Designing a minibinder against ORF26

A lone tryptophan sits on a helix of ORF26, from Nitrosopumilaceae spindle-shaped virus, offering a binder both a broad ring to lean on and a hydrogen-bond donor. All structures and binding effects here are computed, and none is measured.

Target: MAGMKKIFLDENIRNAKLVRKLRKLGYKLVFTPQGVSDYDLEDWLVTRDDIVMVTKDIEFDLKFVENKSFLIDHSEPVNGCVILIDAFMSQFKK

Starting binder: NLLDELMDKNEKPYDIAYNIVIENSGGLDDDEIDKLLDKELKEVEKAQKKEIKKIIKKIKKLRKRQ

This is the structural model for those sequences.
């Protein structure tokens, strides 16, 4: 079985309820460290093949290749985000 | 390397805080748990901010071109 990918939650989507629900599904989460520039963070994310980035920011999403990032509509409520993220992540499971 | 170590150090306190909140959440409803978790995650962020800045300064010094 392939190793499970981690989910990086961009600050614009991160909230306690989403964190709790995704952790209940068994996902490992990575958060934006304070004090790291956007440039350094983007570079680090590109080098990690075990991390998928989730964001509501279309311009941030566009910086990454297909399947590295997942764009969530700004209007999507938390329960919808959970469903969409889980469905997207299922493609990496066997 | 140094960014990987930084990100791993950033993850652990959040994981610990989450587990503590969940393990001590008996009798709380979901809204109460989420409010408590929000407070604890923000406290972790605040506590880690100083340490992470020190590590980033070290990374920038190693990255300078000479």
């Amino acid at each position: 079985m392939a190793g499970m990918k981690k989910i990086f939650l961009d600050e614009n989507i991160r909230n306690a309820k989403l964190v709790r629900k995704l952790r209940k599904l068994g996902y490992k989460l990575v958060f934006t460290p304070q004090g790291v520039s956007d440039y350094d963070l983007e570079d680090w994310l590109v080098t990690r093949d075990d991390i998928v980035m989730v964001t509501k920011d279309i311009e941030f999403d566009l910086k990454f290749v297909e399947n590295k990032s997942f764009l969530i509509d700004h209007s999507e409520p938390v329960n919808g985000c959970v469903i969409l993220i889980d469905a997207f992540m299922s493609q990496f499971k066997k | 390397n140094l960014l990987d170590e930084l990100m791993d150090k950033n993850e652990k306190p959040y994981d610990i805080a989450y587990n503590i909140v969940i393990e001590n959440s008996g009798g709380l409803d979901d809204d109460e748990i989420d409010k408590l978790l929000d407070k604890e995650l923000k406290e972790v962020e605040k506590a880690q901010k100083k340490e992470i800045k020190k590590i980033i300064k070290k990374i920038k010094k190693l990255r300078k071109r000479q």

In this 66-residue binder, the first helix meets the target's Trp44, Pro33 and Phe31, while the second runs past its Arg20, Ala16, Gln34 and Asp40. Each design makes swaps in the incumbent, the best binder so far.

Problem: Is the D38F design predicted to bind worse than the incumbent?

Solution: Yes, far worse. Asp38, on the second helix, only grazes the target's Ala16, and with phenylalanine the binder has no reliable placement. The ring may be too bulky here.

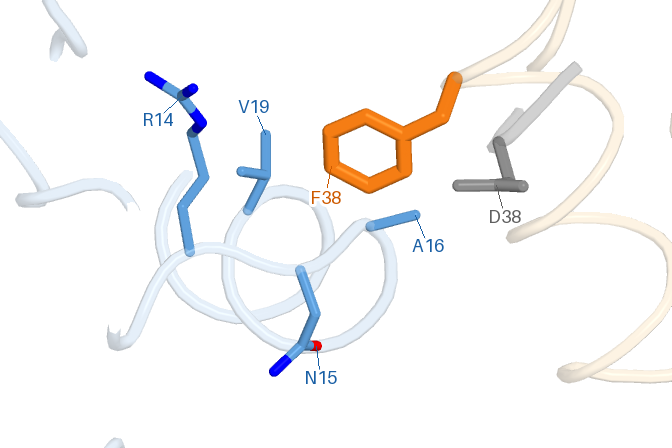
D38F near target Arg14, Ala16 and Val19, with the old side chain gray, the new one orange and target residues blue. Each close-up shows one of several predicted models, with close polar atoms joined by dashes; some don't hold up in repeat predictions, and the text doesn't count them.

Problem: Does binding get worse or better with M7R+D31W+D34Q?

Solution: Much worse, by prediction. The binder's Met7 rests against target Pro33 and Trp44, its Asp31 brushes Lys17, and its Asp34 pairs with Arg20. No convincing complex remains. Losing nonpolar packing or a salt bridge could each be responsible.

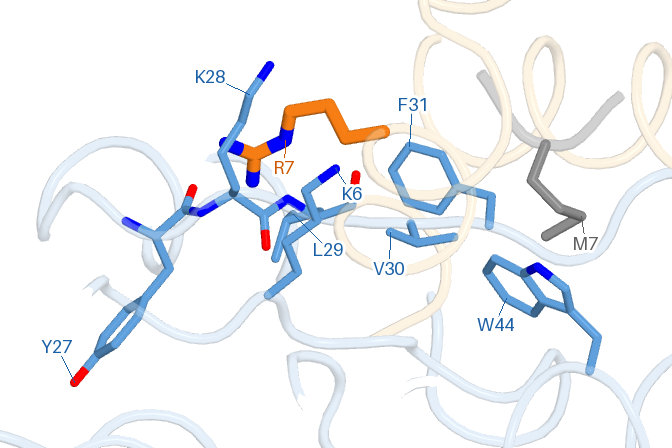
M7R overlaid on the earlier pose, near target Val30, Phe31 and Trp44.

Problem: Can L6N+D38S be regarded as beneficial for engaging the target?

Solution: No, it is predicted to be highly detrimental. The binder's Leu6 and Asp38 only skim target Val36 and Ala16, respectively, yet its placement becomes uncertain. Such light contacts do not explain the loss.

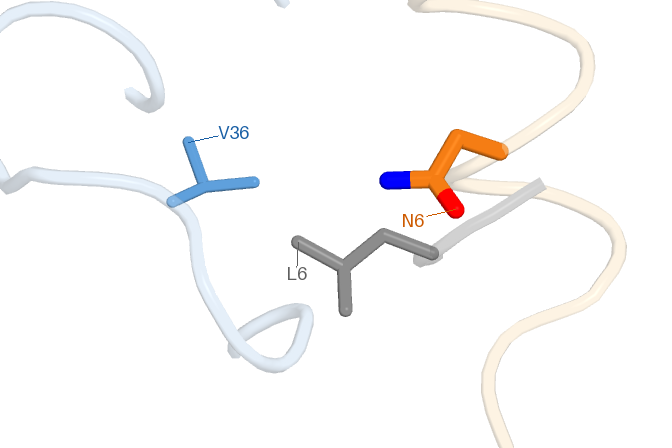
L6N beside target Val36.

Problem: How would E11A change engagement with the target?

Solution: It sharply weakens modelled engagement. Glu11, on the binder's first helix, forms a salt bridge with target Lys6. Alanine cannot, and no dependable binding arrangement emerges, suggesting that this charge pair helps position the helix.

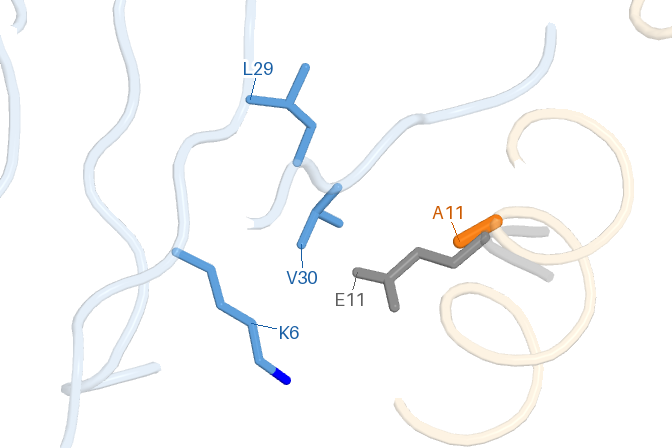
E11A near target Lys6, Leu29 and Val30.

Problem: What does L62E do to recognition of the target?

Solution: Predicted recognition improves, and this design becomes the incumbent. Near the end of the second helix, neither leucine nor glutamate keeps contact with the target. Elsewhere, the binder's Glu45 no longer lies close to the target's Glu11, so reduced repulsion may contribute indirectly.

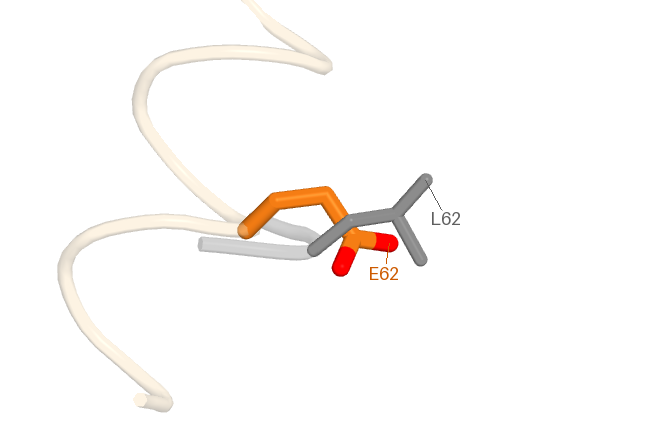
L62E, with no target residue close enough to draw.

Problem: If we make N10V, do we lose affinity?

Solution: Yes, predicted affinity falls steeply. Asn10, on the first helix, hydrogen-bonds to the backbone of target Phe31 and lies against Pro33. Valine leaves the binder without a clear placement, perhaps because its branched side chain cannot make that bond and fits poorly.

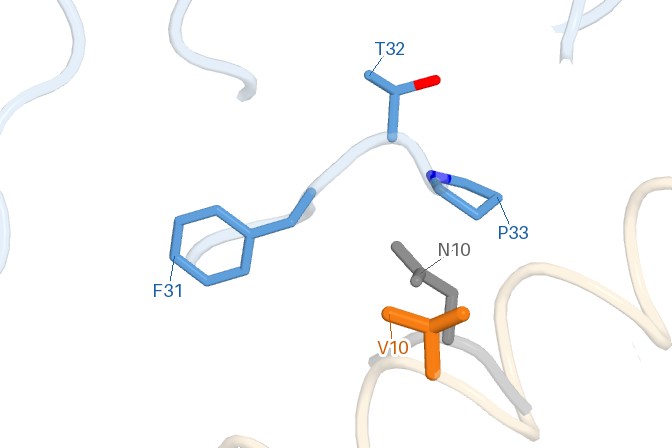
N10V beside target Phe31, Thr32 and Pro33.

Problem: Is D34Y+I59H worse at binding than the incumbent?

Solution: Yes, it is computed to be far worse. The binder's Asp34 touches target Lys17 and pairs with Arg20, whereas its Ile59 hardly reaches Asp40. The new complex is unreliable. Removing an acid from a basic patch is a plausible cause, though neither swap is tested alone.

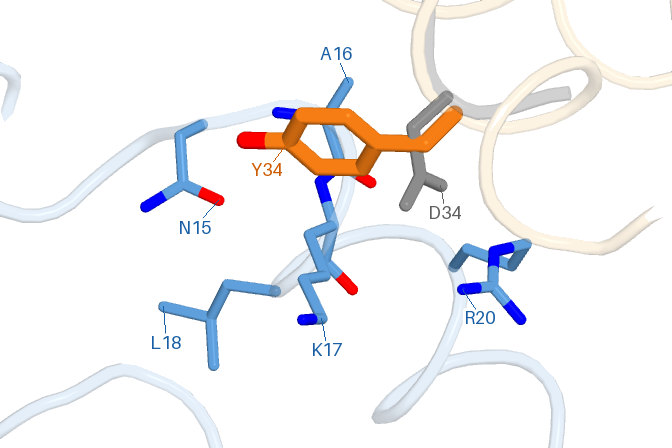
D34Y overlaid on the earlier pose, near target Ala16, Lys17 and Arg20.

Problem: Does binding get worse or better with L3M+E45D?

Solution: Better, the prediction says, and both swaps are kept. At binder position 3, methionine lies against target Trp44 as leucine does. On the second helix, the incumbent's Glu45 touches only target Gln34, while Asp45 also recovers a salt bridge to Arg14 seen in the starting binder. The shorter acid may place its charge better, but the credit belongs to the pair.

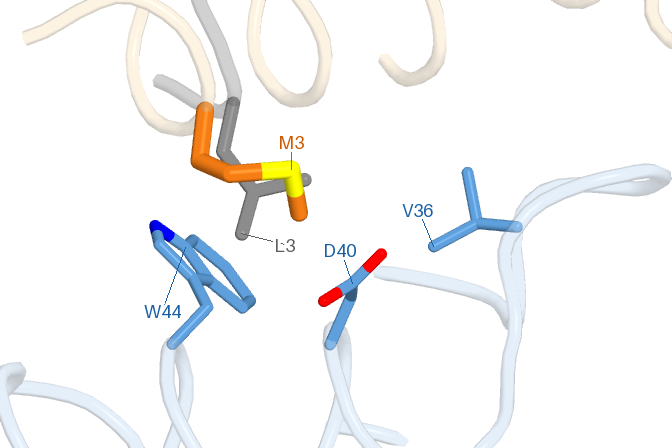
L3M near target Val36, Asp40 and Trp44.

Problem: Can D38E be regarded as beneficial for engagement?

Solution: No, in this incumbent it is predicted to be strongly detrimental. The binder's Asp38 lightly touches target Ala16, and glutamate yields no trustworthy complex. The charge is unchanged, so the extra length may be awkward in this setting.

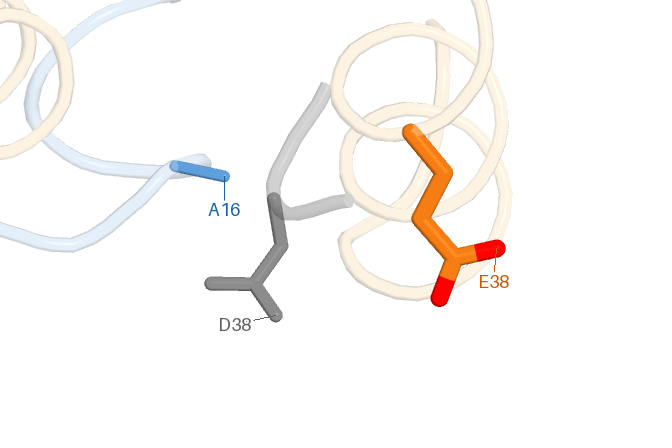
D38E overlaid on the earlier pose, beside target Ala16.

Problem: How would D38L+L41W+D45K change engagement?

Solution: It greatly weakens predicted engagement. Along the second helix, Leu38 settles against target Ala16, and Trp41 adds Ala16 to leucine's contact with Val19. However, Lys45 trades the salt bridge with target Arg14 for a hydrogen bond to Gln34, and the binder's Leu37 and Lys49 lose their respective contacts with Ala16 and Gln34. The new packing apparently cannot repay these losses.

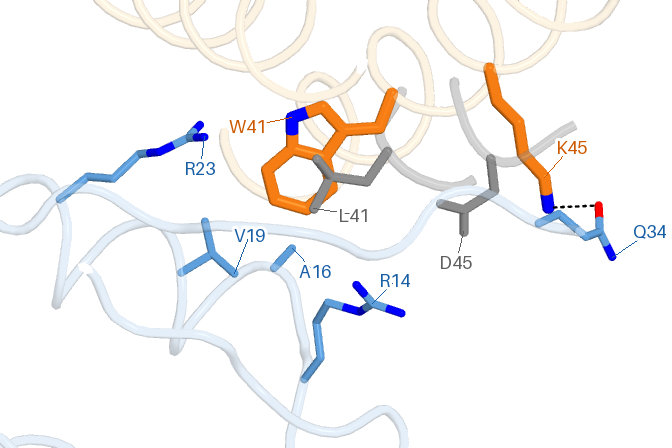
L41W+D45K near target Arg14, Ala16, Val19 and Gln34.

Problem: What is the effect of K9R on recognition?

Solution: Modelled recognition looks essentially the same, and the incumbent stays. Both side chains are positive, and neither holds on to the target from this first-helix position.

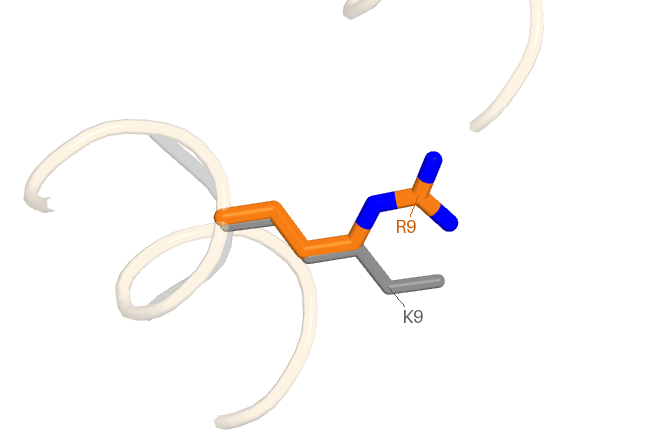
K9R, with no target residue within drawing range.

Problem: If we make M3E+D8E+D38E, do we lose affinity?

Solution: Yes, expected affinity drops heavily. The binder's Met3 leans on target Trp44, its Asp8 has no lasting partner, and its Asp38 grazes Ala16. After the swaps, no placement is convincing. A charge probably suits the tryptophan poorly, but D38E alone already harms this incumbent.

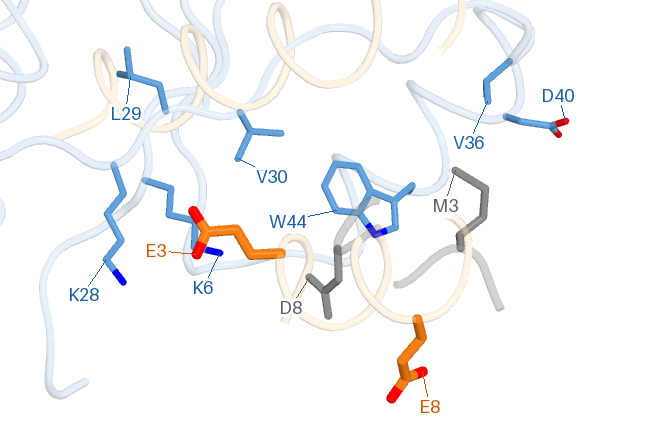
M3E+D8E overlaid on the earlier pose, near target Lys6, Val30, Asp40 and Trp44.

Problem: Is the E43M design worse at binding than the incumbent?

Solution: No, it is predicted to be better, and it takes over. Neither glutamate nor methionine at this second-helix position steadily touches the target, so contacts leave the gain unexplained.

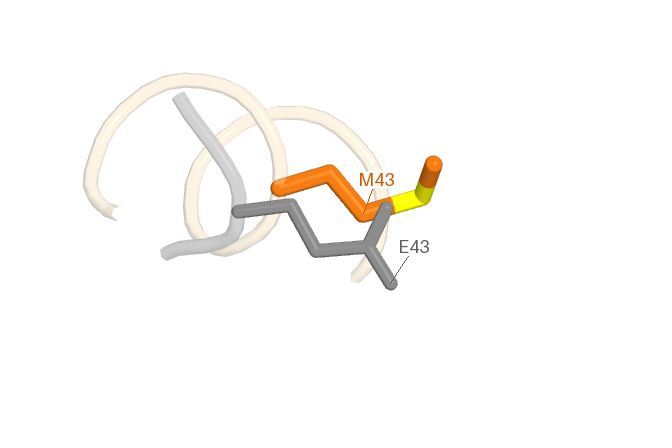
E43M, with no target residue near enough to show.

Problem: Does binding get worse or better with M7F+N10Y+Y18D?

Solution: Far worse, as modelled. On the first helix, Met7 nestles among target Pro33, Leu41 and Trp44, Asn10 bonds to the target backbone at Phe31, and Tyr18 lies along target Arg23. No reliable complex survives. The new rings may crowd the interface, while aspartate gives up tyrosine's broad surface.

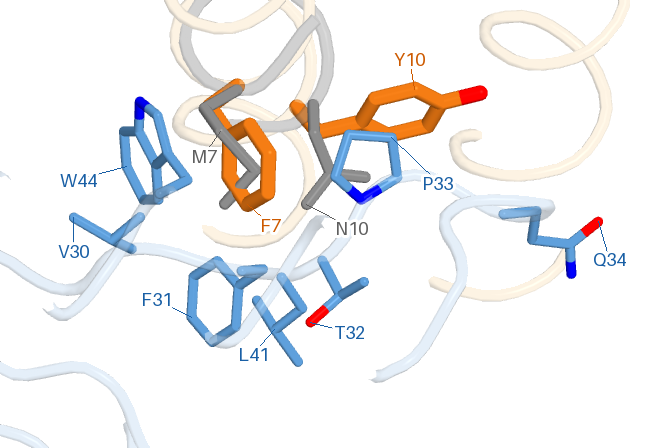
M7F+N10Y near target Phe31, Pro33, Leu41 and Trp44.

Problem: Can D4Y+M7F be regarded as beneficial?

Solution: No, predicted binding suffers badly. The binder's Asp4 hydrogen-bonds to target Trp44 and pairs with Arg48, close to where its Met7 packs. With two aromatics, placement becomes uncertain. Both designs containing M7F fare poorly, but the lost charge could matter just as much.

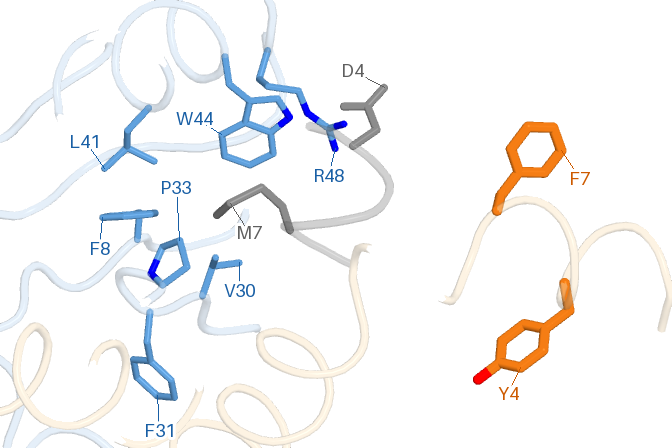
D4Y+M7F overlaid on the earlier pose, near target Pro33, Trp44 and Arg48.

Problem: How would K12E change engagement?

Solution: It severely weakens computed engagement. Lys12, on the first helix, has no stable target contact, yet reversing its charge leaves no dependable complex. The contacts offer no explanation.

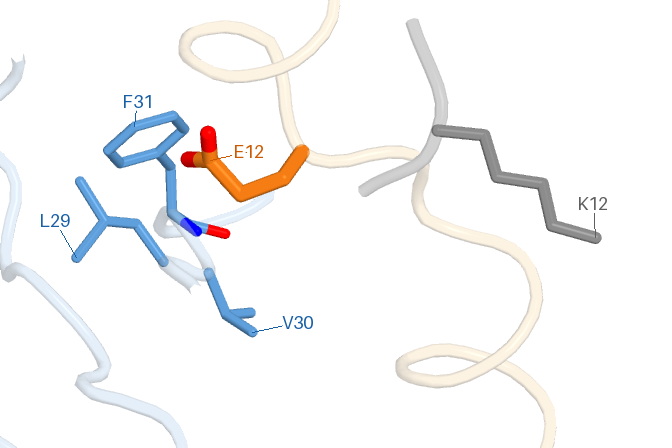
K12E overlaid on the earlier pose, near target Leu29, Val30 and Phe31.

Problem: How does P13A+D38E+I52D affect recognition?

Solution: Predicted recognition improves, and all three swaps are kept. Where the binder's Asp38 only grazes target Ala16, Glu38 presses against it and hydrogen-bonds to its backbone. Binder position 13 makes no steady contact either way, and position 52 goes from skimming target Pro33, Gln34 and Val36 to skimming Pro33 alone.

The first helix also adjusts. Its Met3, Glu11 and Tyr18 gain packing with target Val36, Lys6 and Arg20, respectively, while its Leu6 leaves Val36, its Met7 leaves Leu41 and its Asn10 loses the bond to Phe31. Since D38E alone harms an earlier incumbent, context seems decisive. Replacing a helix-disrupting proline might let the binder sit differently, but no design isolates that effect.

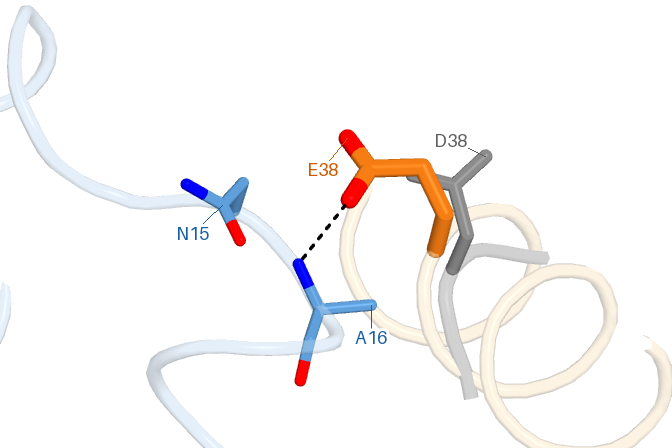
D38E beside target Asn15 and Ala16.

The best design overall carries L3M+P13A+D38E+E43M+E45D+I52D+L62E. It is predicted to bind far better than the start, with a confidently modelled interface.

Final binder: NLMDELMDKNEKAYDIAYNIVIENSGGLDDDEIDKLLEKELKMVDKAQKKEDKKIIKKIKKERKRQ

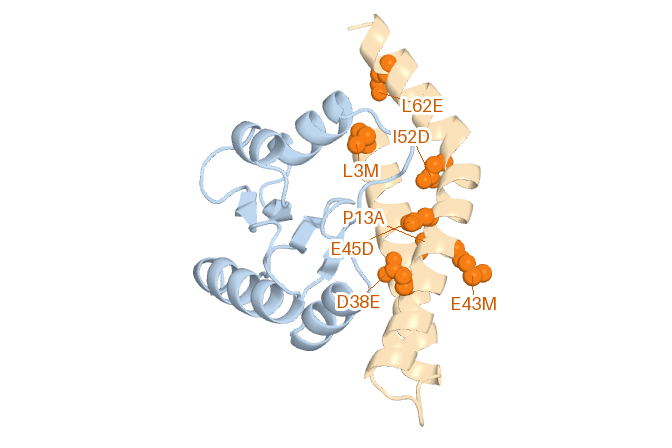
The final complex, with the target pale blue, the binder pale orange and side chains that differ from the start as orange spheres.

What, then, does this target want? The predictions favor nonpolar packing around its Trp44, Pro33 and Val36, supplied by the binder's Met3, Leu6, Met7 and Ile56. The binder's Tyr14 and Tyr18 cover target Phe31, Arg20 and Arg23, and its Leu37 and Leu41 cover the area around Ala16. At binder position 10, asparagine is preferred to valine.

They also favor complementary charges: binder Asp4 for target Arg48, Glu11 for Lys6, Asp15 for Arg23, Asp30 and Asp34 for Arg20, Asp45 for Arg14, and Arg63 for Asp40. Of these, only Glu11 is removed on its own, and several are never varied.

The predictions argue against removing those acids, placing charges at binder positions 3 or 7, or putting a ring at 7, although much of that evidence comes from combined swaps. They also disfavor phenylalanine at 38 and glutamate at 12. Glutamate at 38 appears in an improved design only alongside Ala13 and Asp52, so these are best carried together.